Mutating a minibinder against a bacterial pyrophosphokinase

The target was 2-amino-4-hydroxy-6-hydroxymethyldihydropteridine pyrophosphokinase from a Deltaproteobacteria bacterium.

Target sequence: MNDWKHSAYLGIGSNLGDRLKNISEAIRLLEEHPLVKVNRLSHFYETEPLTLRAEKQSWYLNCVLKLRTSLNAVRLFHLLQEIETLLGRTRSHRWAPRNIDLDLLFFDDEILRTKSLTIPHPQLHQRRFVLEPLAEVAPNFIHPIKGLSVKTLLEKLNDNKKVTPLYKFFLSQPSDGVLKTPFHERL

Starting binder sequence: MKEKLKKKIRKFVKLGGPNFQEEFNEEALEKMSEEQLKKELKDSKAWAKWRAKHVMKKLEKEIEKI

In silico complex, binder last:
Amino acid sequence: MNDWKHSAYLGIGSNLGDRLKNISEAIRLLEEHPLVKVNRLSHFYETEPLTLRAEKQSWYLNCVLKLRTSLNAVRLFHLLQEIETLLGRTRSHRWAPRNIDLDLLFFDDEILRTKSLTIPHPQLHQRRFVLEPLAEVAPNFIHPIKGLSVKTLLEKLNDNKKVTPLYKFFLSQPSDGVLKTPFHERL
Amino acid sequence: MKEKLKKKIRKFVKLGGPNFQEEFNEEALEKMSEEQLKKELKDSKAWAKWRAKHVMKKLEKEIEKI
């Protein structure tokens, strides 16, 4: 019996190379970790980048993932960093394209601020590309600082960036701890 | 018994890579009960094995590209 007593929500994004493959491999690394259990996954969304209008960047593929874990928040954060490293994340400009981003959005109802980690993620309530997939997975989850549900945060959002769900591609919700292939869309 | 457990944990932390090492807290380790040390040993071993598997997969892919 695994002791997965914590819940966490991750934002996952990619705008470099084969975006879907990058995200799928990150999910597989999480699923294969013995201290983590992937629980739910949103649809994938194609999303407009945050870059300034004078600069163009490839669009993102984004999703949100719920997991259970025995790891505390700081240790989970370091696991996400390890996965980014294994998948070949390069550190470059703040706005540079990225093969994979793993953001820790919520960890239980904790409020945590360390030198390198802030939970809840400080920008999640201002970003449509986070709130749309998050509302799919956890519409009724209450932001521990804002005191509002994810659904309400999305309704109040003043972010006009385009966020389009990709109904052709989805992962089945996990059952018995097995995550199916990322997409089986036909026609 | 505790010192033997702590020595093993430190070895797995080293094998767990820089991200796991950065989180590691020696002061916390010294305060753990035997039951806490057994759990920490299980966790650090699991992390180290997971990392070793995926570092090896990455290296094998690099070799295949040559």

All structures and binding changes described here were computed, not measured.

1. W47Y/K58E decreased predicted affinity relative to the starting binder, which remained the parent. In binder helix 4, W47 had rested against target L71, H78 and L79; the smaller tyrosine kept both leucines but exchanged H78 for H33. In helix 5, E58 gave up the lysine's contact with target L86, and binder W50 also lost target E82 and L86. Either mutation could have been responsible.

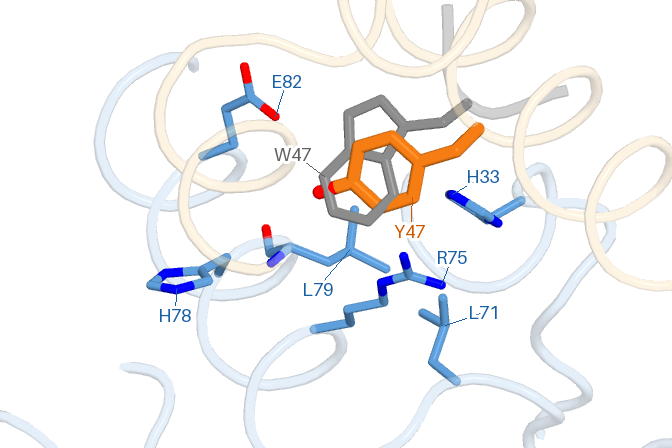
W47Y among target H33, L71, H78 and L79, with the old side chain gray, the new one orange and target residues blue. Here and below, any dashes link polar atoms that lie close in one sampled model; only those that persist from model to model count as bonds in the text.

2. W47M/K61N was predicted to be damaging. Methionine reached only target H33, leaving the L71, H78 and L79 surface that tryptophan had covered. K61, in binder helix 5, had merely grazed target E25, and asparagine found no lasting partner, so the lost packing at position 47 seemed the likelier cause.

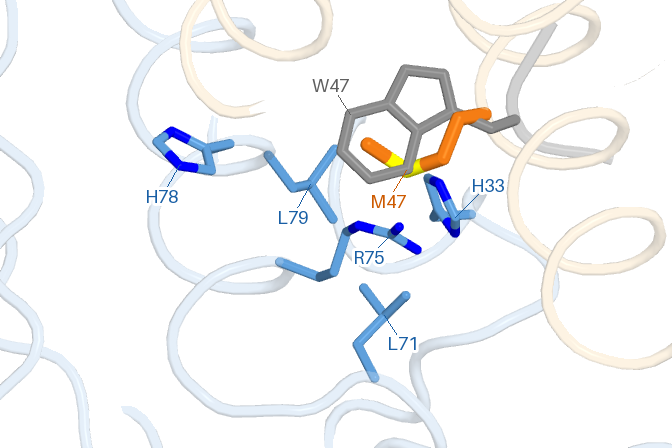
W47M beside target H33, L71, H78 and L79.

3. With H54W/K61R, predicted affinity increased, and this design became the parent. In binder helix 4, W54 preserved the histidine's contact with target L29 and hydrogen bond to E32, while its larger ring also lay against R28 and E32. Binder R61 formed a salt bridge with target E25, despite the like charge of R28 nearby. The two contributions could not be separated.

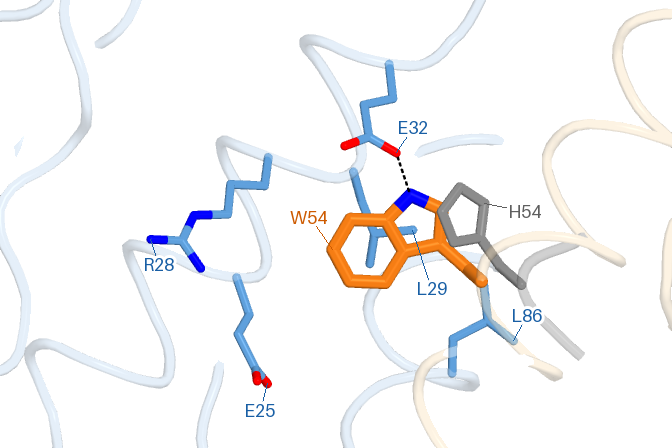
H54W with target E25, R28, L29, E32 and L86.

4. N19A/W47H was predicted to be advantageous, and both mutations were carried forward. In binder helix 2, N19 had hydrogen-bonded to target E82 and T85; alanine instead settled against H78 and L79. Binder H47 traded the tryptophan's contacts with target R75, H78 and L79 for a hydrogen bond to H33. The smaller side chains may have let the binder reseat, since its F20 gained target L71 and its E23 gained a hydrogen bond to target N72.

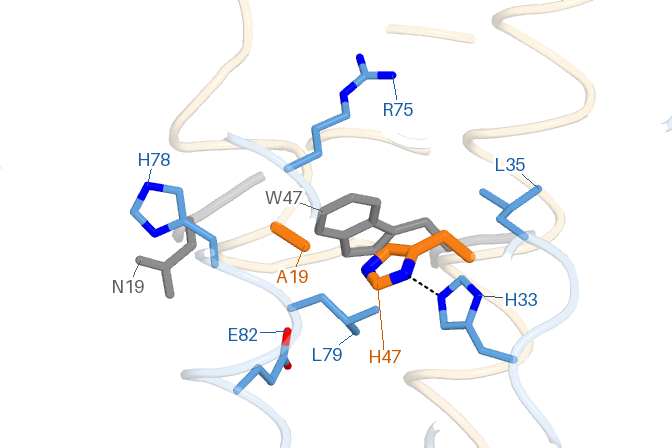
N19A/W47H near target H33, H78, L79 and E82, with the old binder laid onto the new pose.

5. Predicted affinity decreased sharply with E23Y/W50M. In binder helix 4, W50 had covered a largely hydrophobic patch of target L29, H33, P34, L79, I83 and L86, and hydrogen-bonded to the L29 backbone. Methionine, which cannot donate that bond, met only E32, H33 and P34. At binder loop position 23, tyrosine abandoned target N72, V74 and R75 for F77, H78, Q81 and S116. The pose shifted, plausibly because two anchors were lost together.

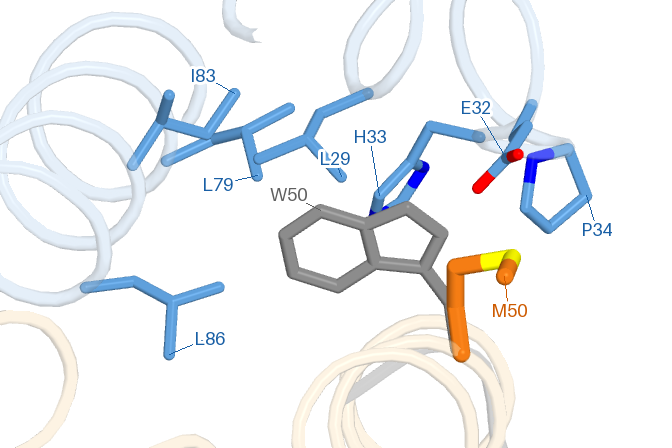
W50M amid target L29, H33, P34, L79, I83 and L86.

6. E40P/R51F, both in binder helix 4, decreased predicted affinity. Proline removed the salt bridge from position 40 to target R75 and may have strained the helix. Phenylalanine still touched target E82 but could not pair with its charge as arginine had. Binder E23 also lost its bridge to target R75, suggesting a broad loss of charge complementarity.

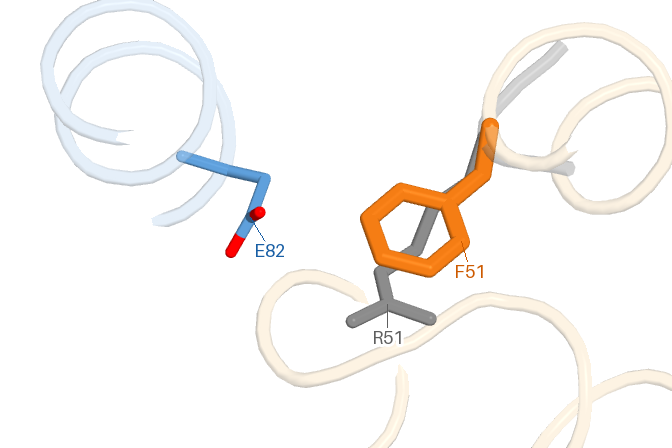
R51F next to target E82.

7. W54H/M56N increased predicted affinity and gave the next parent. By this stage binder W54 touched only target L29 and L86, and restoring histidine recovered the hydrogen bond to E32 while keeping L29. Binder loop position 56 had no persistent target contact before or after, though an indirect effect remained possible. Read alongside design 3, this suggested that bonding to target E32 mattered more than ring size.

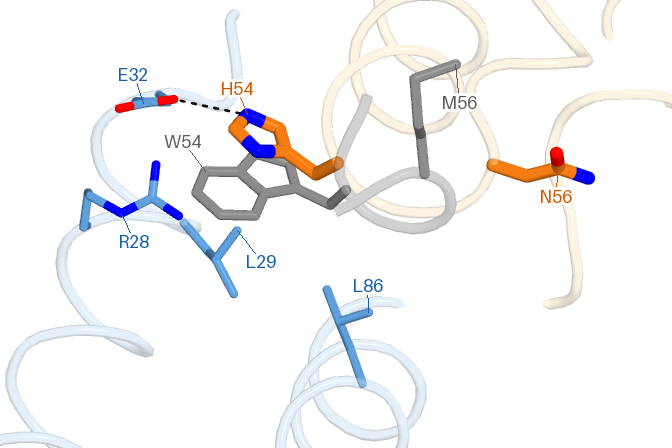
W54H/M56N with target R28, L29, E32 and L86.

8. A19Y/H47K was predicted to be severely damaging. Tyrosine kept the alanine's contact with target H78 and added Q81, while lysine exchanged the hydrogen bond to target H33 for a salt bridge with E82. Although other contacts formed too, binder P18 and E22 came away from target H78, and binder F20 from target L71. The new interactions apparently did not repay the disturbance to helix 2.

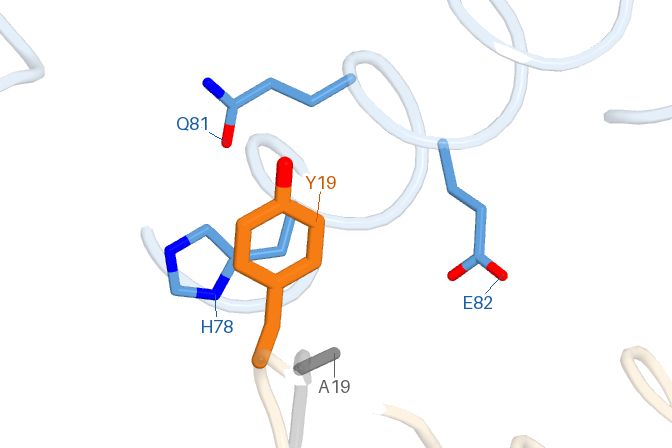
A19Y near target H78, Q81 and E82, with the old binder superposed on the new pose.

9. F20E/H47W brought a large decrease in predicted affinity. In binder helix 2, F20 had lain against target L71 and R75; glutamate paired with R75 but left the leucine. Tryptophan reached target H33, L71 and L79 without the histidine's hydrogen bond, and binder E23 lost its bond to target N72. A salt bridge was probably a poor substitute for the F20 ring, though both mutations may have contributed.

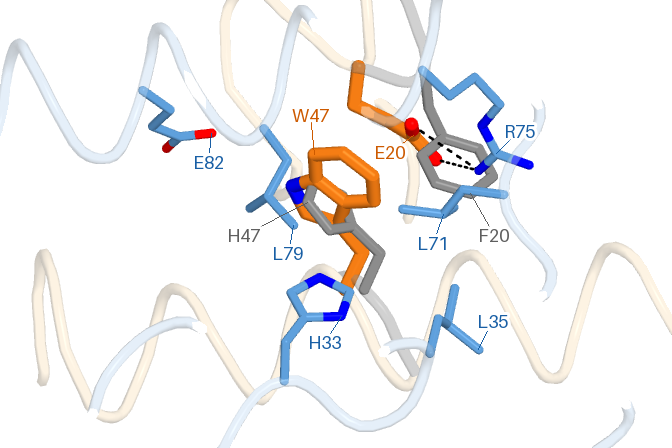
F20E/H47W among target H33, L71, R75 and L79.

10. For F20A/D43S, predicted affinity decreased steeply. Alanine lost the ring's hold on target L71 and R75. In binder helix 4, D43 had leaned on target L35, whereas serine only brushed L35 and R75. Both mutations shortened side chains facing the same region, which probably left it underpacked.

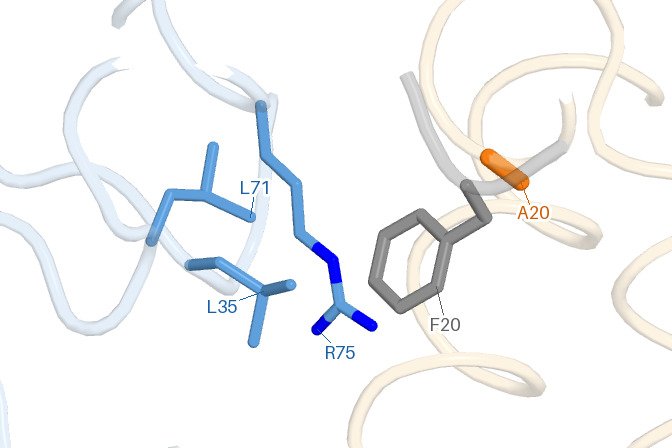
F20A with target L35, L71 and R75.

11. E23D/E40L was predicted to be tolerated, with about equal affinity, and the parent was kept. Aspartate lost target V74 but preserved the hydrogen bond to N72 and salt bridge to R75. Leucine gave up the bridge from binder position 40 to that same arginine. That bridge therefore looked dispensable, at least while position 23 supplied one.

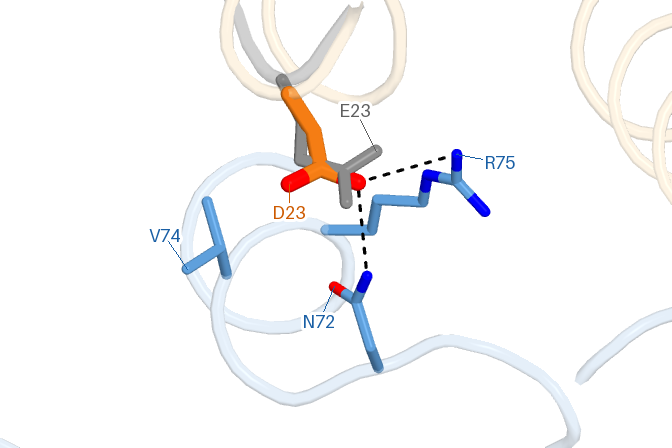
E23D facing target N72, V74 and R75.

12. A19R/F20A decreased predicted affinity. Alanine at position 20 again lost target L71 and R75, while arginine retained target H78, reached Q81 and hydrogen-bonded to T85. The penalty was smaller than in design 10, perhaps because arginine compensated in part or because binder D43 was intact.

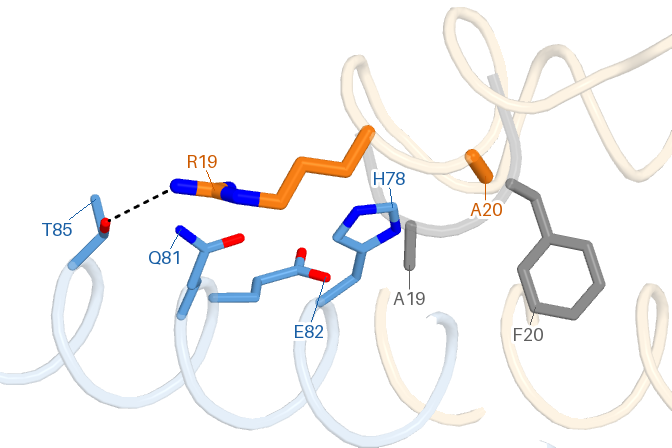
A19R/F20A with target H78, Q81, E82 and T85, the old binder overlaid on the new pose.

13. The A19N/E23S pair was predicted to be damaging. Binder N19 stayed against target H78 and added a backbone hydrogen bond to it. Serine, short and uncharged, lost the glutamate's hydrogen bond to target N72 and salt bridge to R75. The tolerated aspartate of design 11 had kept both, making their loss a plausible explanation.

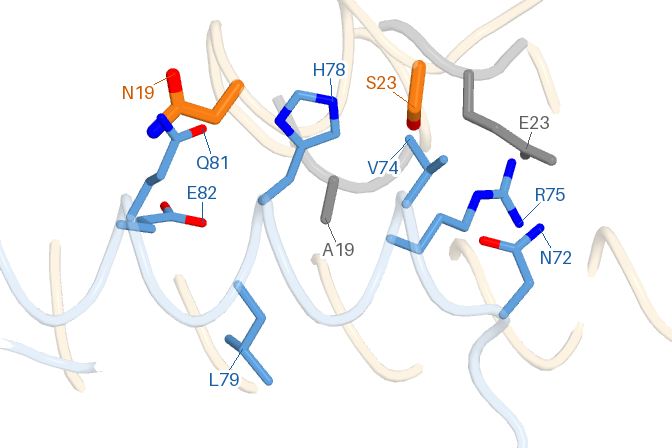
A19N/E23S beside target N72, V74, R75 and H78.

14. A19D/K42L greatly decreased predicted affinity. Aspartate still touched target H78, but binder P18 and E22 lost that histidine as binder F20 gained it. Position 42, in helix 4, only skimmed the target's N terminus with either side chain. These contacts did not readily explain so large a change; partly burying a charge at position 19 was one possibility.

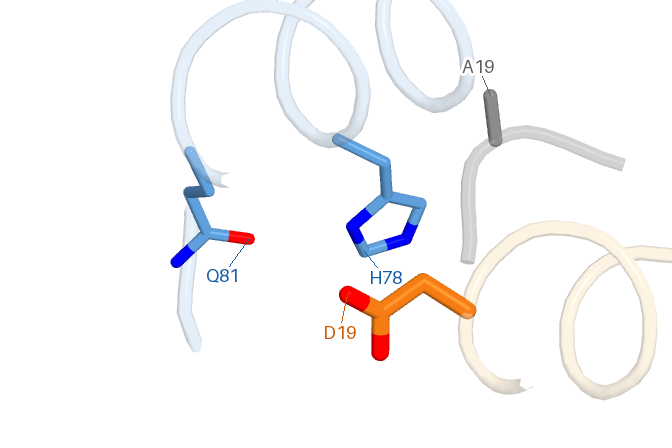
A19D by target H78 and Q81, with the old binder aligned to the new pose.

15. Predicted affinity decreased with E23L/R51K. Lysine preserved the arginine's contact and salt bridge with target E82. Leucine kept target V74 but could not reproduce the glutamate's polar interactions with N72 and R75, which pointed to binder position 23 as the more probable source of the loss.

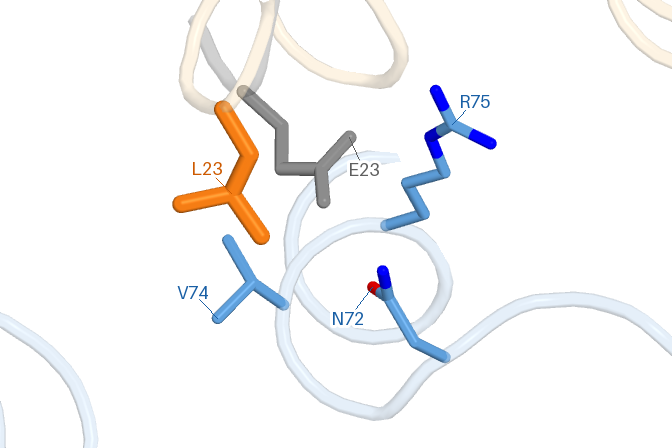
E23L alongside target N72, V74 and R75.

16. E22K/D43E left predicted affinity essentially unchanged and was not carried forward. In binder helix 2, position 22 touched target H78 with either charge. Binder E43 kept target L35 and added a hydrogen bond to S70 and a salt bridge to R75, but also approached the negatively charged target D3. Attraction and repulsion may have cancelled.

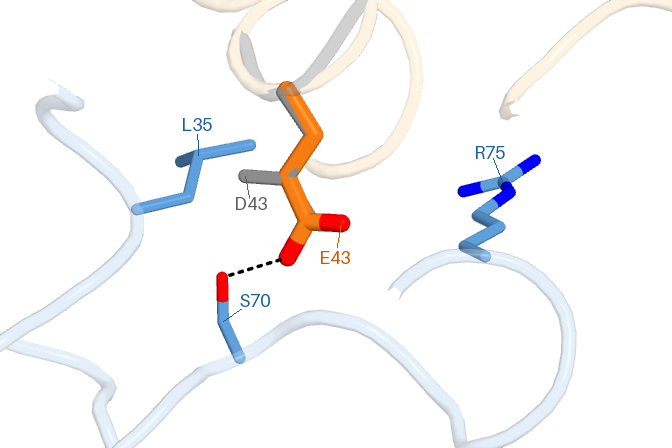
D43E among target L35, S70 and R75.

17. F20Y/R51A was predicted to be highly damaging. Tyrosine retained the phenylalanine's contacts with target L71 and R75, whereas alanine lost both the packing and the salt bridge at target E82. Removing binder R51 was the more visible change, although a cost from the added hydroxyl could not be excluded.

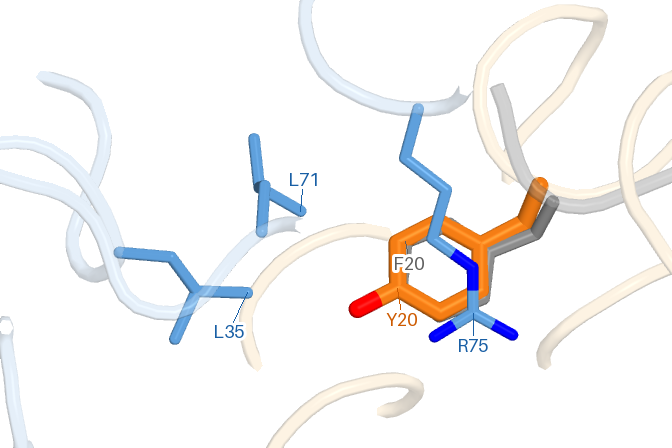
F20Y near target L35, L71 and R75.

18. A19P/E23L decreased predicted affinity. Proline kept target H78 and added L79, while leucine again held only target V74, without the bonds to N72 and R75. The similar result in design 15 implicated E23L, though the proline's own effect on binder helix 2 was not isolated.

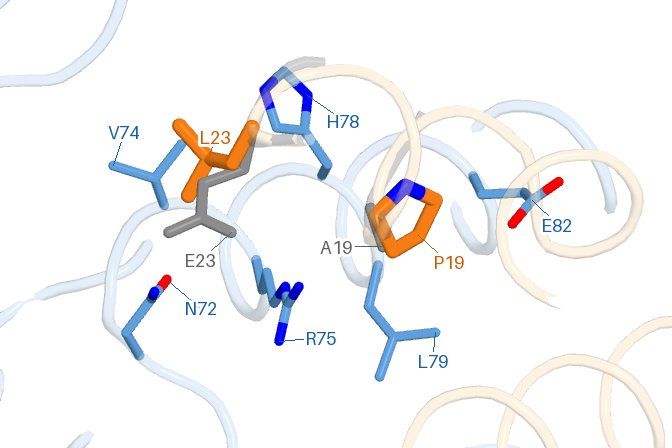
A19P/E23L with target N72, V74, R75, H78 and L79.

Design 7 was the best overall. It carried N19A/W47H/M56N/K61R, with position 54 back at its original histidine. Its interface was modelled with confidence, and its predicted affinity was far above that of the starting binder.

Final binder sequence: MKEKLKKKIRKFVKLGGPAFQEEFNEEALEKMSEEQLKKELKDSKAHAKWRAKHVNKKLEREIEKI

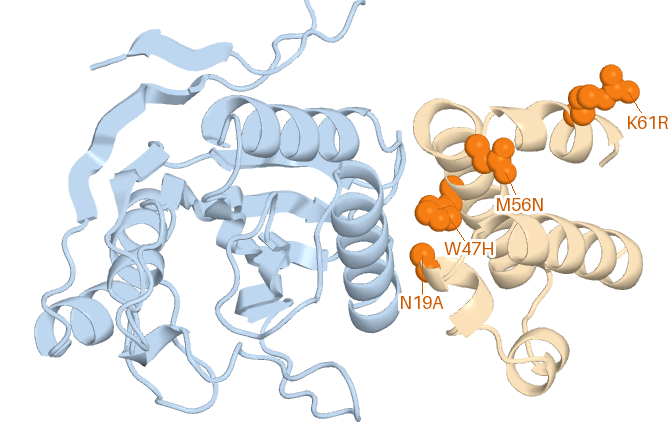
The final complex, with the target pale blue, the binder pale orange and side chains that differ from the start as orange spheres.

Because mutations came in pairs, the preferences of single positions remained inferences. The predictions favored two aromatic anchors on the binder: F20 against target L71 and R75, and W50 on the hydrophobic patch around target L29, P34, L79 and I83, bonded to the L29 backbone. Beside these, they favored a small alanine at binder position 19 against target H78, and histidines at binder positions 47 and 54, hydrogen-bonded to target H33 and E32 respectively.

They also favored matched charges: glutamate or aspartate at binder position 23 for target N72 and R75, and a positive side chain at position 51 for target E82. Binder positions 22, 40 and 43 accepted some substitutions. The changes to avoid, by these predictions, were removing either aromatic anchor, neutralizing position 23 or 51, and placing a bulky or charged side chain at position 19, even when new contacts appeared in exchange.